# Reading side-chain swaps in a minibinder against a DNA methyltransferase

The starting design was an 88-residue helical minibinder that lay with its first helix against methylated-DNA--protein-cysteine methyltransferase from Eubacteriales. All structures here were computed, so every effect on binding is a prediction rather than a measurement.

Target sequence: MDLILFDSPAGRLALLGEGACVTGLALPNAPVSRIAEHETPVLAEARRQVLEYLAGARRSFDLPLDPRGTSFQRRVWAALTAIPWGETRTYAQIAAAVGSPRAVRAVGQANHRNPIPILIPCHRVVGADGTLTGYGGGLELKRKLLELEGAWT

Starting binder sequence: SGVTEAQAYRLIFARRDVERALTRVLRGLRSPEALRRYYSMPRRDRVRFLRREVRRLGSPRLARLMRELERAYRELERAAREVERAAR

Predicted starting complex, target first:
Amino acid sequence: MDLILFDSPAGRLALLGEGACVTGLALPNAPVSRIAEHETPVLAEARRQVLEYLAGARRSFDLPLDPRGTSFQRRVWAALTAIPWGETRTYAQIAAAVGSPRAVRAVGQANHRNPIPILIPCHRVVGADGTLTGYGGGLELKRKLLELEGAWT
Amino acid sequence: SGVTEAQAYRLIFARRDVERALTRVLRGLRSPEALRRYYSMPRRDRVRFLRREVRRLGSPRLARLMRELERAYRELERAAREVERAAR
């Protein structure tokens, strides 16, 4: 397992990798500072793209992602990745998009279990009335990401 | 490093579970004043404050949410200790 820590406008982040892929992103509230760092070319490039995005200079990512999960979880995460910068979807819309329109609660659980937030845009999924629901970095970070994208008023 | 991928993700997701459970308690208070007080106090005092507020309100739903939050904190503690031991 490879890991780097870096400072960002969103706080101190960690990127995790294995081989030539990004496998995770730890948000600032995760206590991963005890884990030894090992930088790789893919993690350095991922850091560059994340910093560009947070500065408002990048709207899409071009990185090899390998999010580990169940078949259903990976289908949900793929549907999240299809949400354009600056747009949002409801949990019900994602459930329909993955072919399981009744599985709204299970979509919410998969969204919460996203191992690579920011790069897989789980912050772009909102409640049916537009309310923010749980996010791994807290509701304040989710709001900031949506504001950065012009998707929150 | 001695820390496995599974141990790192256990810790990452344990922290996320605390955030989700905490958000549910805070929203369940339905009190902007309580939220202001929560955020104005030192972090070490916040759980005790929530426990007191939940007890004062007497809602069975809030009591369940508070128990979920406390369980999530215990799991976070266990995951953090596992990483600390593995990192030695």

Early in that helix, binder Ala8, Tyr9, Leu11 and Ile12 covered a largely nonpolar patch that included target Met1, Leu16, Ala26 and Pro31. In the middle, binder Phe13, Arg16, Asp17 and Arg20 faced the target stretch from His112 to Pro117. Further along, binder Thr23 and Arg27 reached target Leu139 and Leu132.

Each trial was compared with the reference, meaning the best design so far. Swaps always name binder residues.

## Trial 1

Our model suggested that p.Glu19Leu/p.Thr23Gly severely hindered recognition of the target. Binder Glu19 had hydrogen-bonded to target Asn29, and binder Thr23 had rested against target Leu139. The variant could not be placed reliably, so its contacts are unknown. Leucine cannot form that bond, however, and glycine both removes packing surface and tends to loosen a helix.

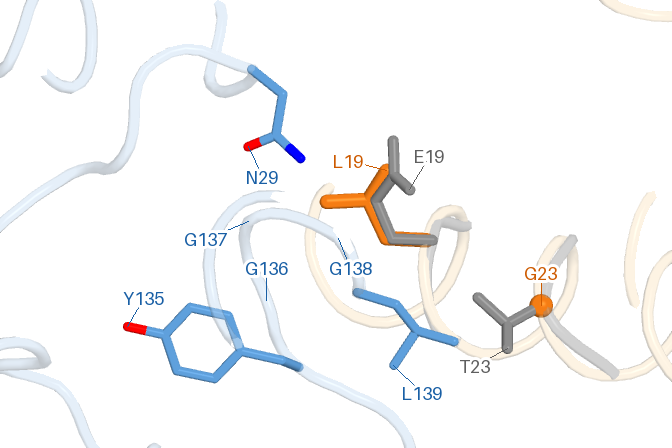
The p.Glu19Leu/p.Thr23Gly swaps on the reference pose, with old side chains gray, new ones orange and target residues, including Asn29 and Leu139, blue. Here and below, any dashes link polar atoms that lie close in one sampled model; some don't hold up in repeat predictions, and the text doesn't count them.

## Trial 2

As I read the prediction, p.Val3Ala/p.Ala8Gly was a large loss for binding. Binder Val3 had touched target Ile35, and binder Ala8 target Met1. Both swaps trimmed nonpolar surface, and no dependable binding mode remained. Glycine may also have destabilized the start of the helix.

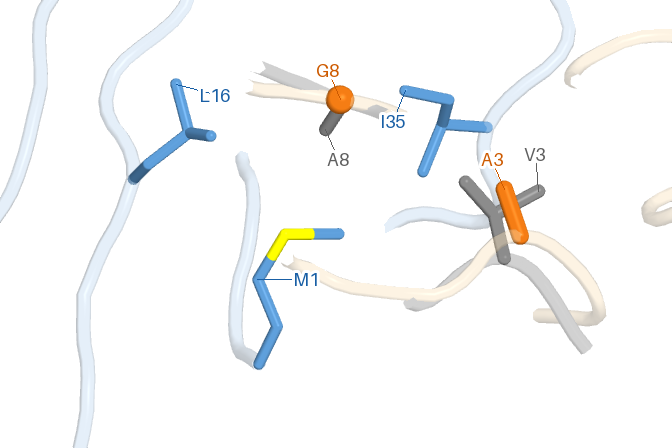
The p.Val3Ala/p.Ala8Gly swaps on the reference pose, near target Met1, Leu16 and Ile35.

## Trial 3

Per the model, p.Phe13Thr/p.Asp17His probably lowered affinity sharply. The binder's Phe13 ring had covered target Arg113, Asn114 and Pro115, while its Asp17 hydrogen-bonded to target His112. The new complex was too uncertain to read, but threonine has far less surface than a ring, and histidine gives up a negative charge near an arginine.

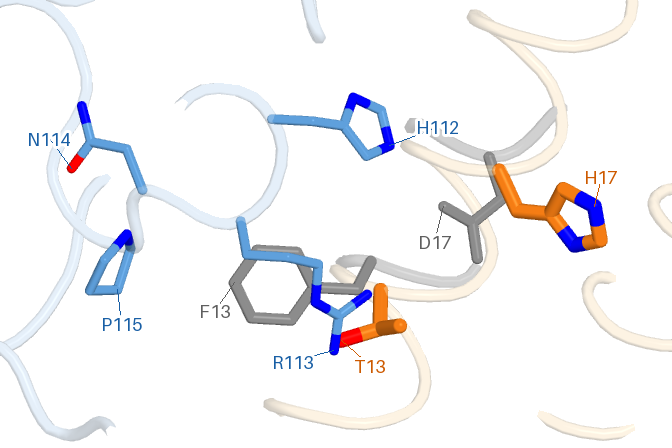
The p.Phe13Thr/p.Asp17His swaps on the reference pose, beside target His112 through Pro115.

## Trial 4

Modelling suggested that p.Phe13Glu/p.Glu19Ser greatly impaired recognition. No trustworthy pose emerged. Glutamate put a charge where the binder's ring had met target Pro115, and serine was perhaps too short to reach target Asn29.

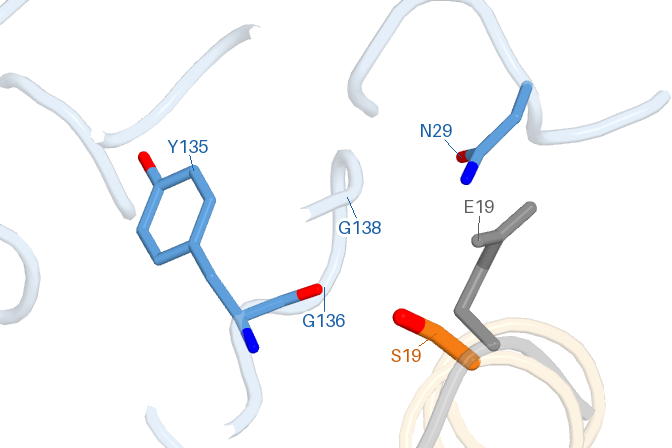
The p.Glu19Ser swap on the reference pose, near target Asn29, Tyr135, Gly136 and Gly138.

## Trial 5

The way I see it, p.Tyr9Arg/p.Arg16Leu was a heavy predicted loss for binding. Binder Tyr9 had leaned on target Leu16 and bonded to the backbone of target Thr23 and Gly24. Binder Arg16 had bonded to the target backbone at Leu25 and Asn114. The variant found no clear placement, plausibly because backbone bonds demand a precisely positioned partner, and leucine's side chain offers none.

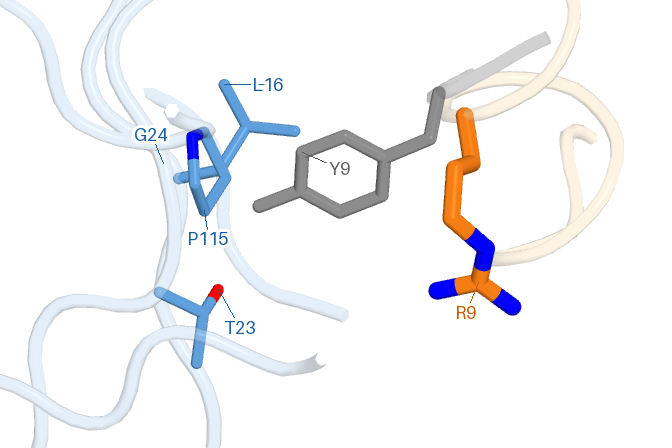
The p.Tyr9Arg swap on the reference pose, among target Leu16, Thr23, Gly24 and Pro115.

## Trial 6

According to the model, p.Phe13Arg/p.Arg16Ile probably cut affinity steeply. Without a reliable structure, the reasons are inferred: arginine at position 13 would face the like charge of target Arg113, and isoleucine could not replace the binder's bonds from Arg16 to the target backbone.

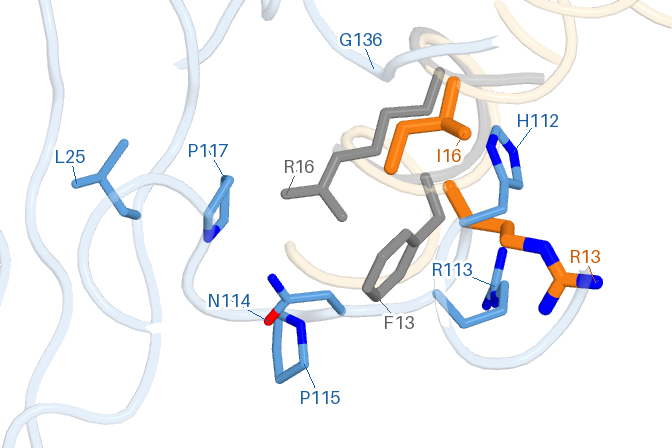
The p.Phe13Arg/p.Arg16Ile swaps on the reference pose, near target Leu25, Arg113, Asn114 and Pro115.

## Trial 7

Our model suggested that p.Ala8Glu/p.Glu19Gly badly hindered recognition. The binder's small Ala8 had fitted against target Met1, a nonpolar spot likely to disfavor a bulkier, charged group. Glycine removed the side chain that had bonded to target Asn29. How the variant would sit was unresolved.

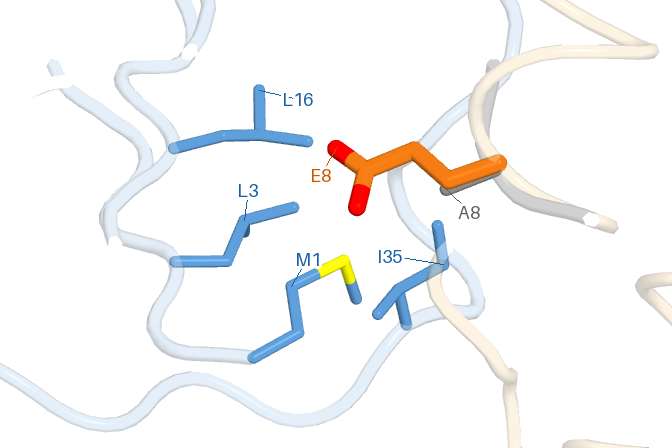
The p.Ala8Glu swap on the reference pose, near target Met1, Leu3, Leu16 and Ile35.

## Trial 8

I read p.Thr4Leu/p.Tyr9Thr as a major loss for computed binding. Binder Thr4 had only grazed target Met1, whereas binder Tyr9 had both packed and hydrogen-bonded around target Thr23 and Gly24. Losing tyrosine's reach seems the likelier cause, though the swaps were not separated and gave no credible pose.

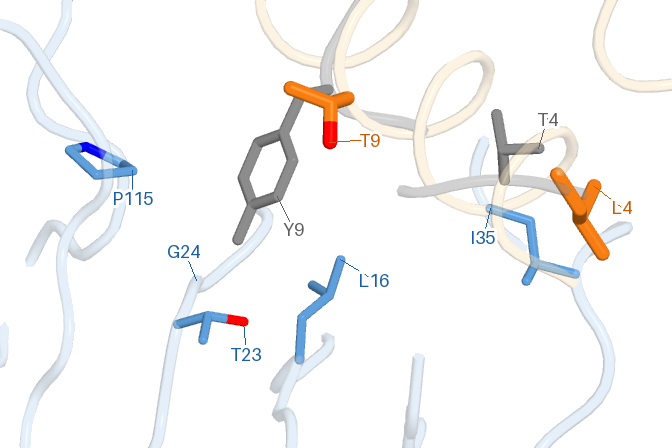
The p.Thr4Leu/p.Tyr9Thr swaps on the reference pose, near target Leu16, Thr23, Gly24 and Ile35.

## Trial 9

Per the model, p.Arg20Leu/p.Arg43Phe probably boosted affinity. Binder Arg20 had lain against target His112. Leucine kept that contact and added target Gly134 and Tyr135, suggesting that a compact nonpolar group suited this surface. Binder Glu19 also picked up target Gly138. Neither residue at binder position 43 touched the target consistently, though an indirect contribution remained possible. Both swaps entered the reference.

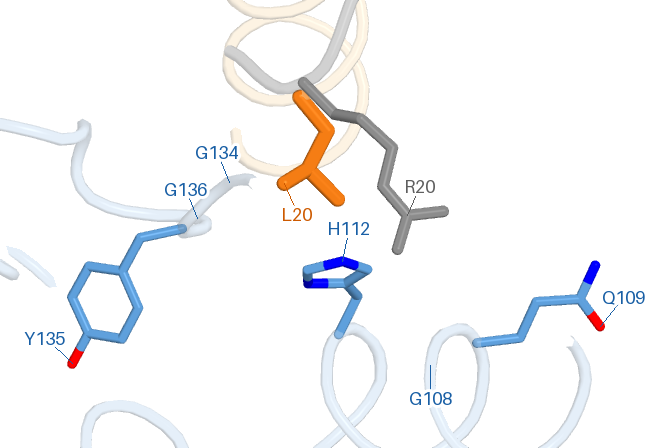
The p.Arg20Leu swap beside target His112, Gly134 and Tyr135.

## Trial 10

The model indicated that p.Phe13Glu/p.Arg15Met strongly hindered recognition. Binder Arg15 had run along target Asn29, Ala30 and Pro31, bonding to the Asn29 backbone. Methionine would forfeit that bond, while glutamate again replaced the ring facing target Pro115. With the docking uncertain, blame could not be divided.

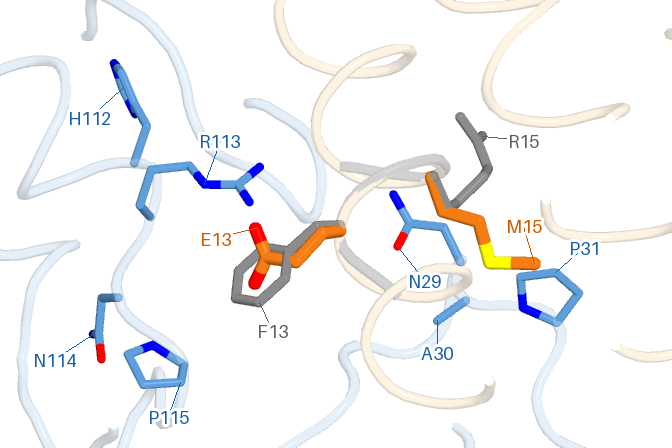
The p.Phe13Glu/p.Arg15Met swaps on the reference pose, near target Asn29, Pro31, Arg113 and Pro115.

## Trial 11

The way I see it, p.Glu5Leu/p.Arg16Lys was a predicted gain for binding. Binder Glu5 had formed a salt bridge with target Arg68 but also sat near the like charge of target Glu18. Leucine packed against both, plus target Met1 and Thr23, so added packing and relief from repulsion may have outweighed the lost bridge.

Binder Lys16 still touched target Gly136 and bonded to the Asn114 backbone, but traded the target's Leu25 backbone for that of His112 and lost Pro117. Binder Tyr9 gained packing and a backbone bond with target Arg68, giving up target Leu16 and its bond to the target's Thr23 side chain. Both swaps were carried forward, with their separate shares unknown.

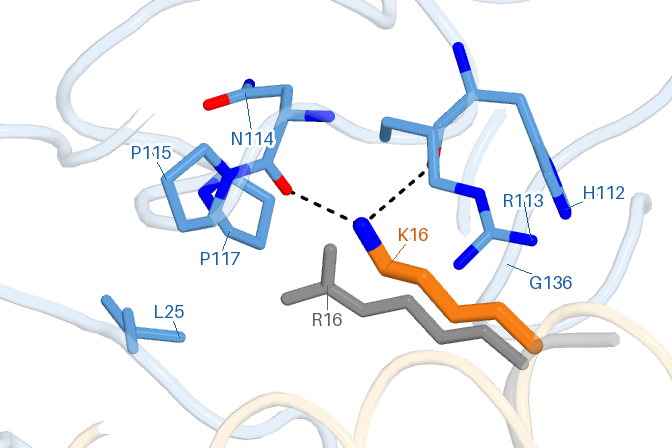
The p.Arg16Lys swap among target Leu25, His112, Asn114 and Gly136.

## Trial 12

By the model's estimate, p.Phe13Val/p.Lys16Leu probably lowered affinity greatly. No convincing complex formed. Leucine lacks the amine through which binder Lys16 had bonded to target His112 and Asn114, and valine would likely cover less of target Arg113 and Pro115 than phenylalanine had.

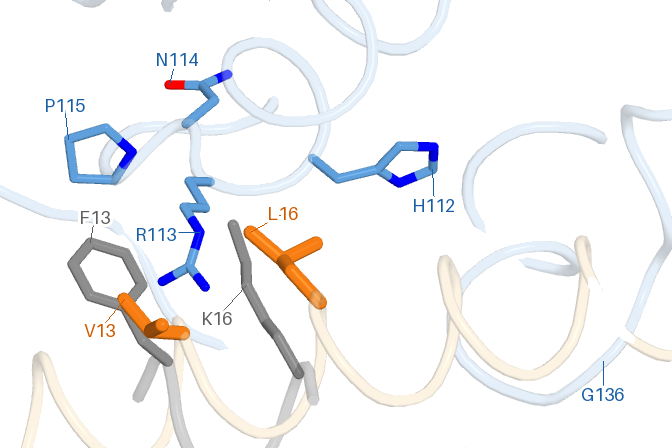
The p.Phe13Val/p.Lys16Leu swaps near target His112 through Pro115 and Gly136.

## Trial 13

Our model suggested that p.Arg15Phe/p.Leu22Ala enhanced recognition. Binder Phe15 lost arginine's backbone bond but still lay along target Asn29, Ala30 and Pro31, perhaps because aromatic rings pair well with proline and flat peptide groups. Binder position 22 had no lasting target contact before or after. Elsewhere, binder Arg27 gained packing and a backbone bond at target Thr133, binder Phe43 reached target Asn29, and binder Glu19 left target Gly138. This variant became the reference.

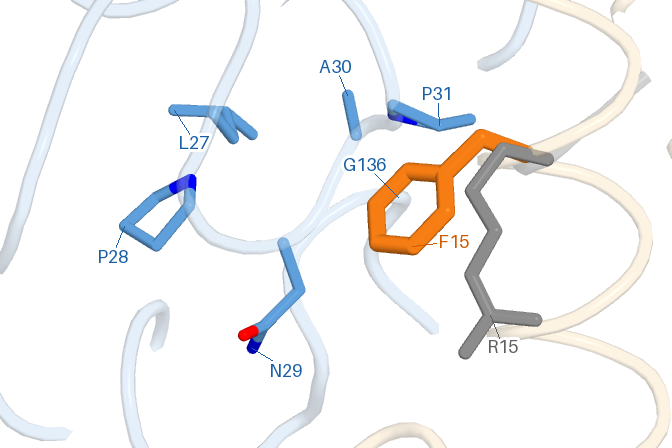
The p.Arg15Phe swap along target Leu27 through Pro31.

## Trial 14

To my eye, p.Phe15Arg/p.Lys16Ile was a large loss for modelled binding. The variant had no settled pose. Arginine at binder position 15 had served in earlier references, so suspicion falls mainly on isoleucine, whose side chain cannot donate hydrogen bonds to the target backbone at His112 and Asn114.

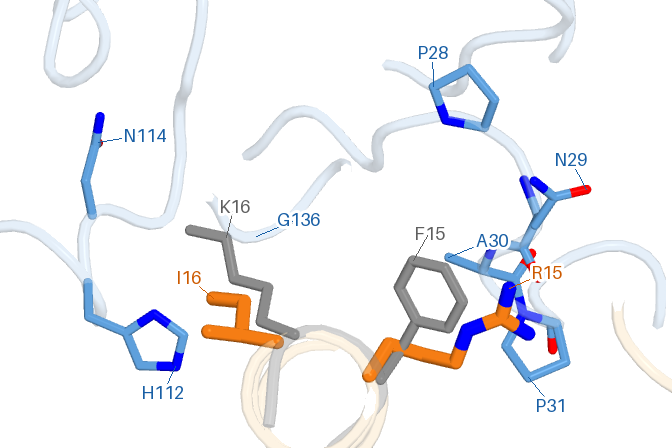
The p.Phe15Arg/p.Lys16Ile swaps on the reference pose, near target Asn29, Pro31, His112 and Asn114.

## Trial 15

Per the model, p.Leu11Tyr/p.Phe13Ser probably reduced affinity drastically. Binder Leu11 had nestled against target Pro31 and Val32, whereas tyrosine touched Ala30 and bonded to the target backbone at Asn29 and Ala30. Binder Ser13 replaced ring contact at target Arg113 and Pro115 with a hydrogen bond to Arg113. Binder Ile12, Lys16 and Glu19 also lost contacts with target Leu16, His112 and Gly136, respectively. New hydrogen bonds apparently did not repay the lost packing.

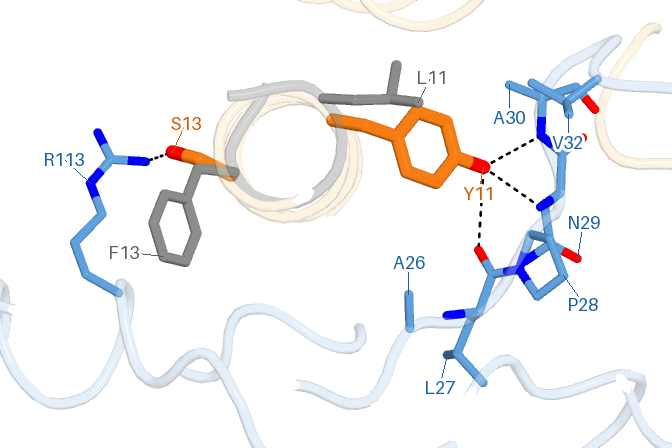
The p.Leu11Tyr/p.Phe13Ser swaps near target Asn29, Ala30, Val32 and Arg113.

## Trial 16

Modelling suggested that p.Tyr9Asp/p.Glu19Tyr severely impaired recognition. Binder Tyr9 had spanned target Thr23, Arg68 and Pro115, probably beyond aspartate's reach. Binder Glu19 had lain against target Gly136 and Gly137, where a ring may have been too bulky. The predicted arrangement was too doubtful to check either idea.

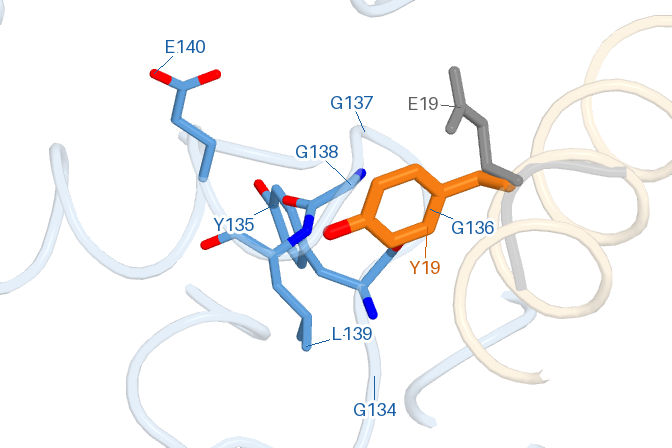
The p.Glu19Tyr swap on the reference pose, beside target Gly134 through Glu140.

## Trial 17

The way I see it, p.Phe13Tyr/p.Phe15Gln was essentially a non-event for predicted binding. Binder Tyr13 preserved the ring contacts with target Arg113 and Pro115 and added a bond to the Arg113 backbone. Binder Gln15 kept target Asn29 and Ala30 but lost Pro31, while binder Glu84 gained packing against target Arg34. The swaps may have offset each other, or each may have mattered little. The reference stayed unchanged.

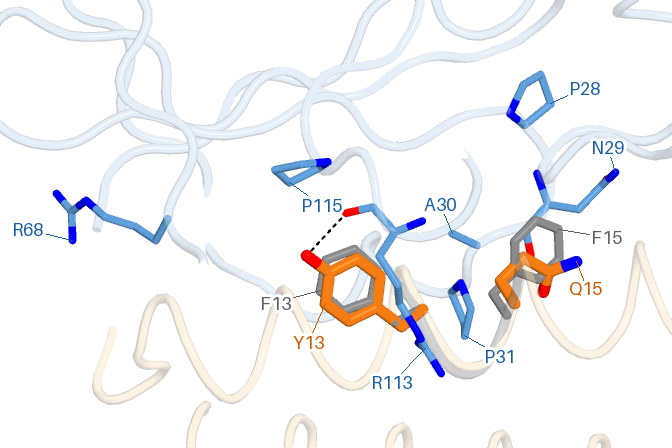
The p.Phe13Tyr/p.Phe15Gln swaps near target Asn29, Pro31, Arg113 and Pro115.

## The resulting design

The best design came from trial 13 and carried p.Glu5Leu/p.Arg15Phe/p.Arg16Lys/p.Arg20Leu/p.Leu22Ala/p.Arg43Phe. It was predicted to bind far better than the start, with a confidently modelled interface.

Final binder sequence: SGVTLAQAYRLIFAFKDVELAATRVLRGLRSPEALRRYYSMPFRDRVRFLRREVRRLGSPRLARLMRELERAYRELERAAREVERAAR

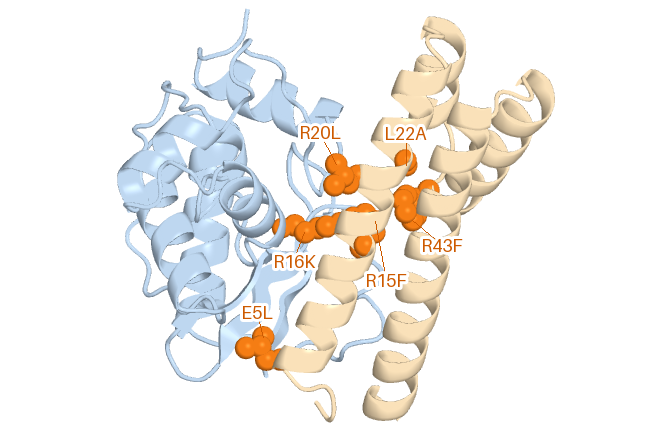
The whole final complex, with the target pale blue, the binder pale orange and side chains that differ from the start as orange spheres.

## What this target wants from a binder

Because swaps came in pairs, preferences at single positions are inferences. The predictions favor a helix anchored at binder positions 9, 13 and 16. Tyrosine at 9 combined packing with bonds to the target backbone. Phenylalanine or tyrosine at 13 covered target Arg113 and Pro115. Lysine or arginine at 16 supplied a long, positively charged donor to the target backbone around Asn114.

Around those anchors, the predictions favor nonpolar packing: leucine at binder position 5 beside target Glu18, phenylalanine at 15 along target Pro31, and leucine at 20 against target His112. They also support keeping binder Ala8 small, Leu11 aliphatic and Glu19 in place.

They disfavor nonaromatic residues at binder positions 9 and 13, leucine or isoleucine at 16, and glycine within the contact helix, each of which appeared only in variants predicted to bind far worse.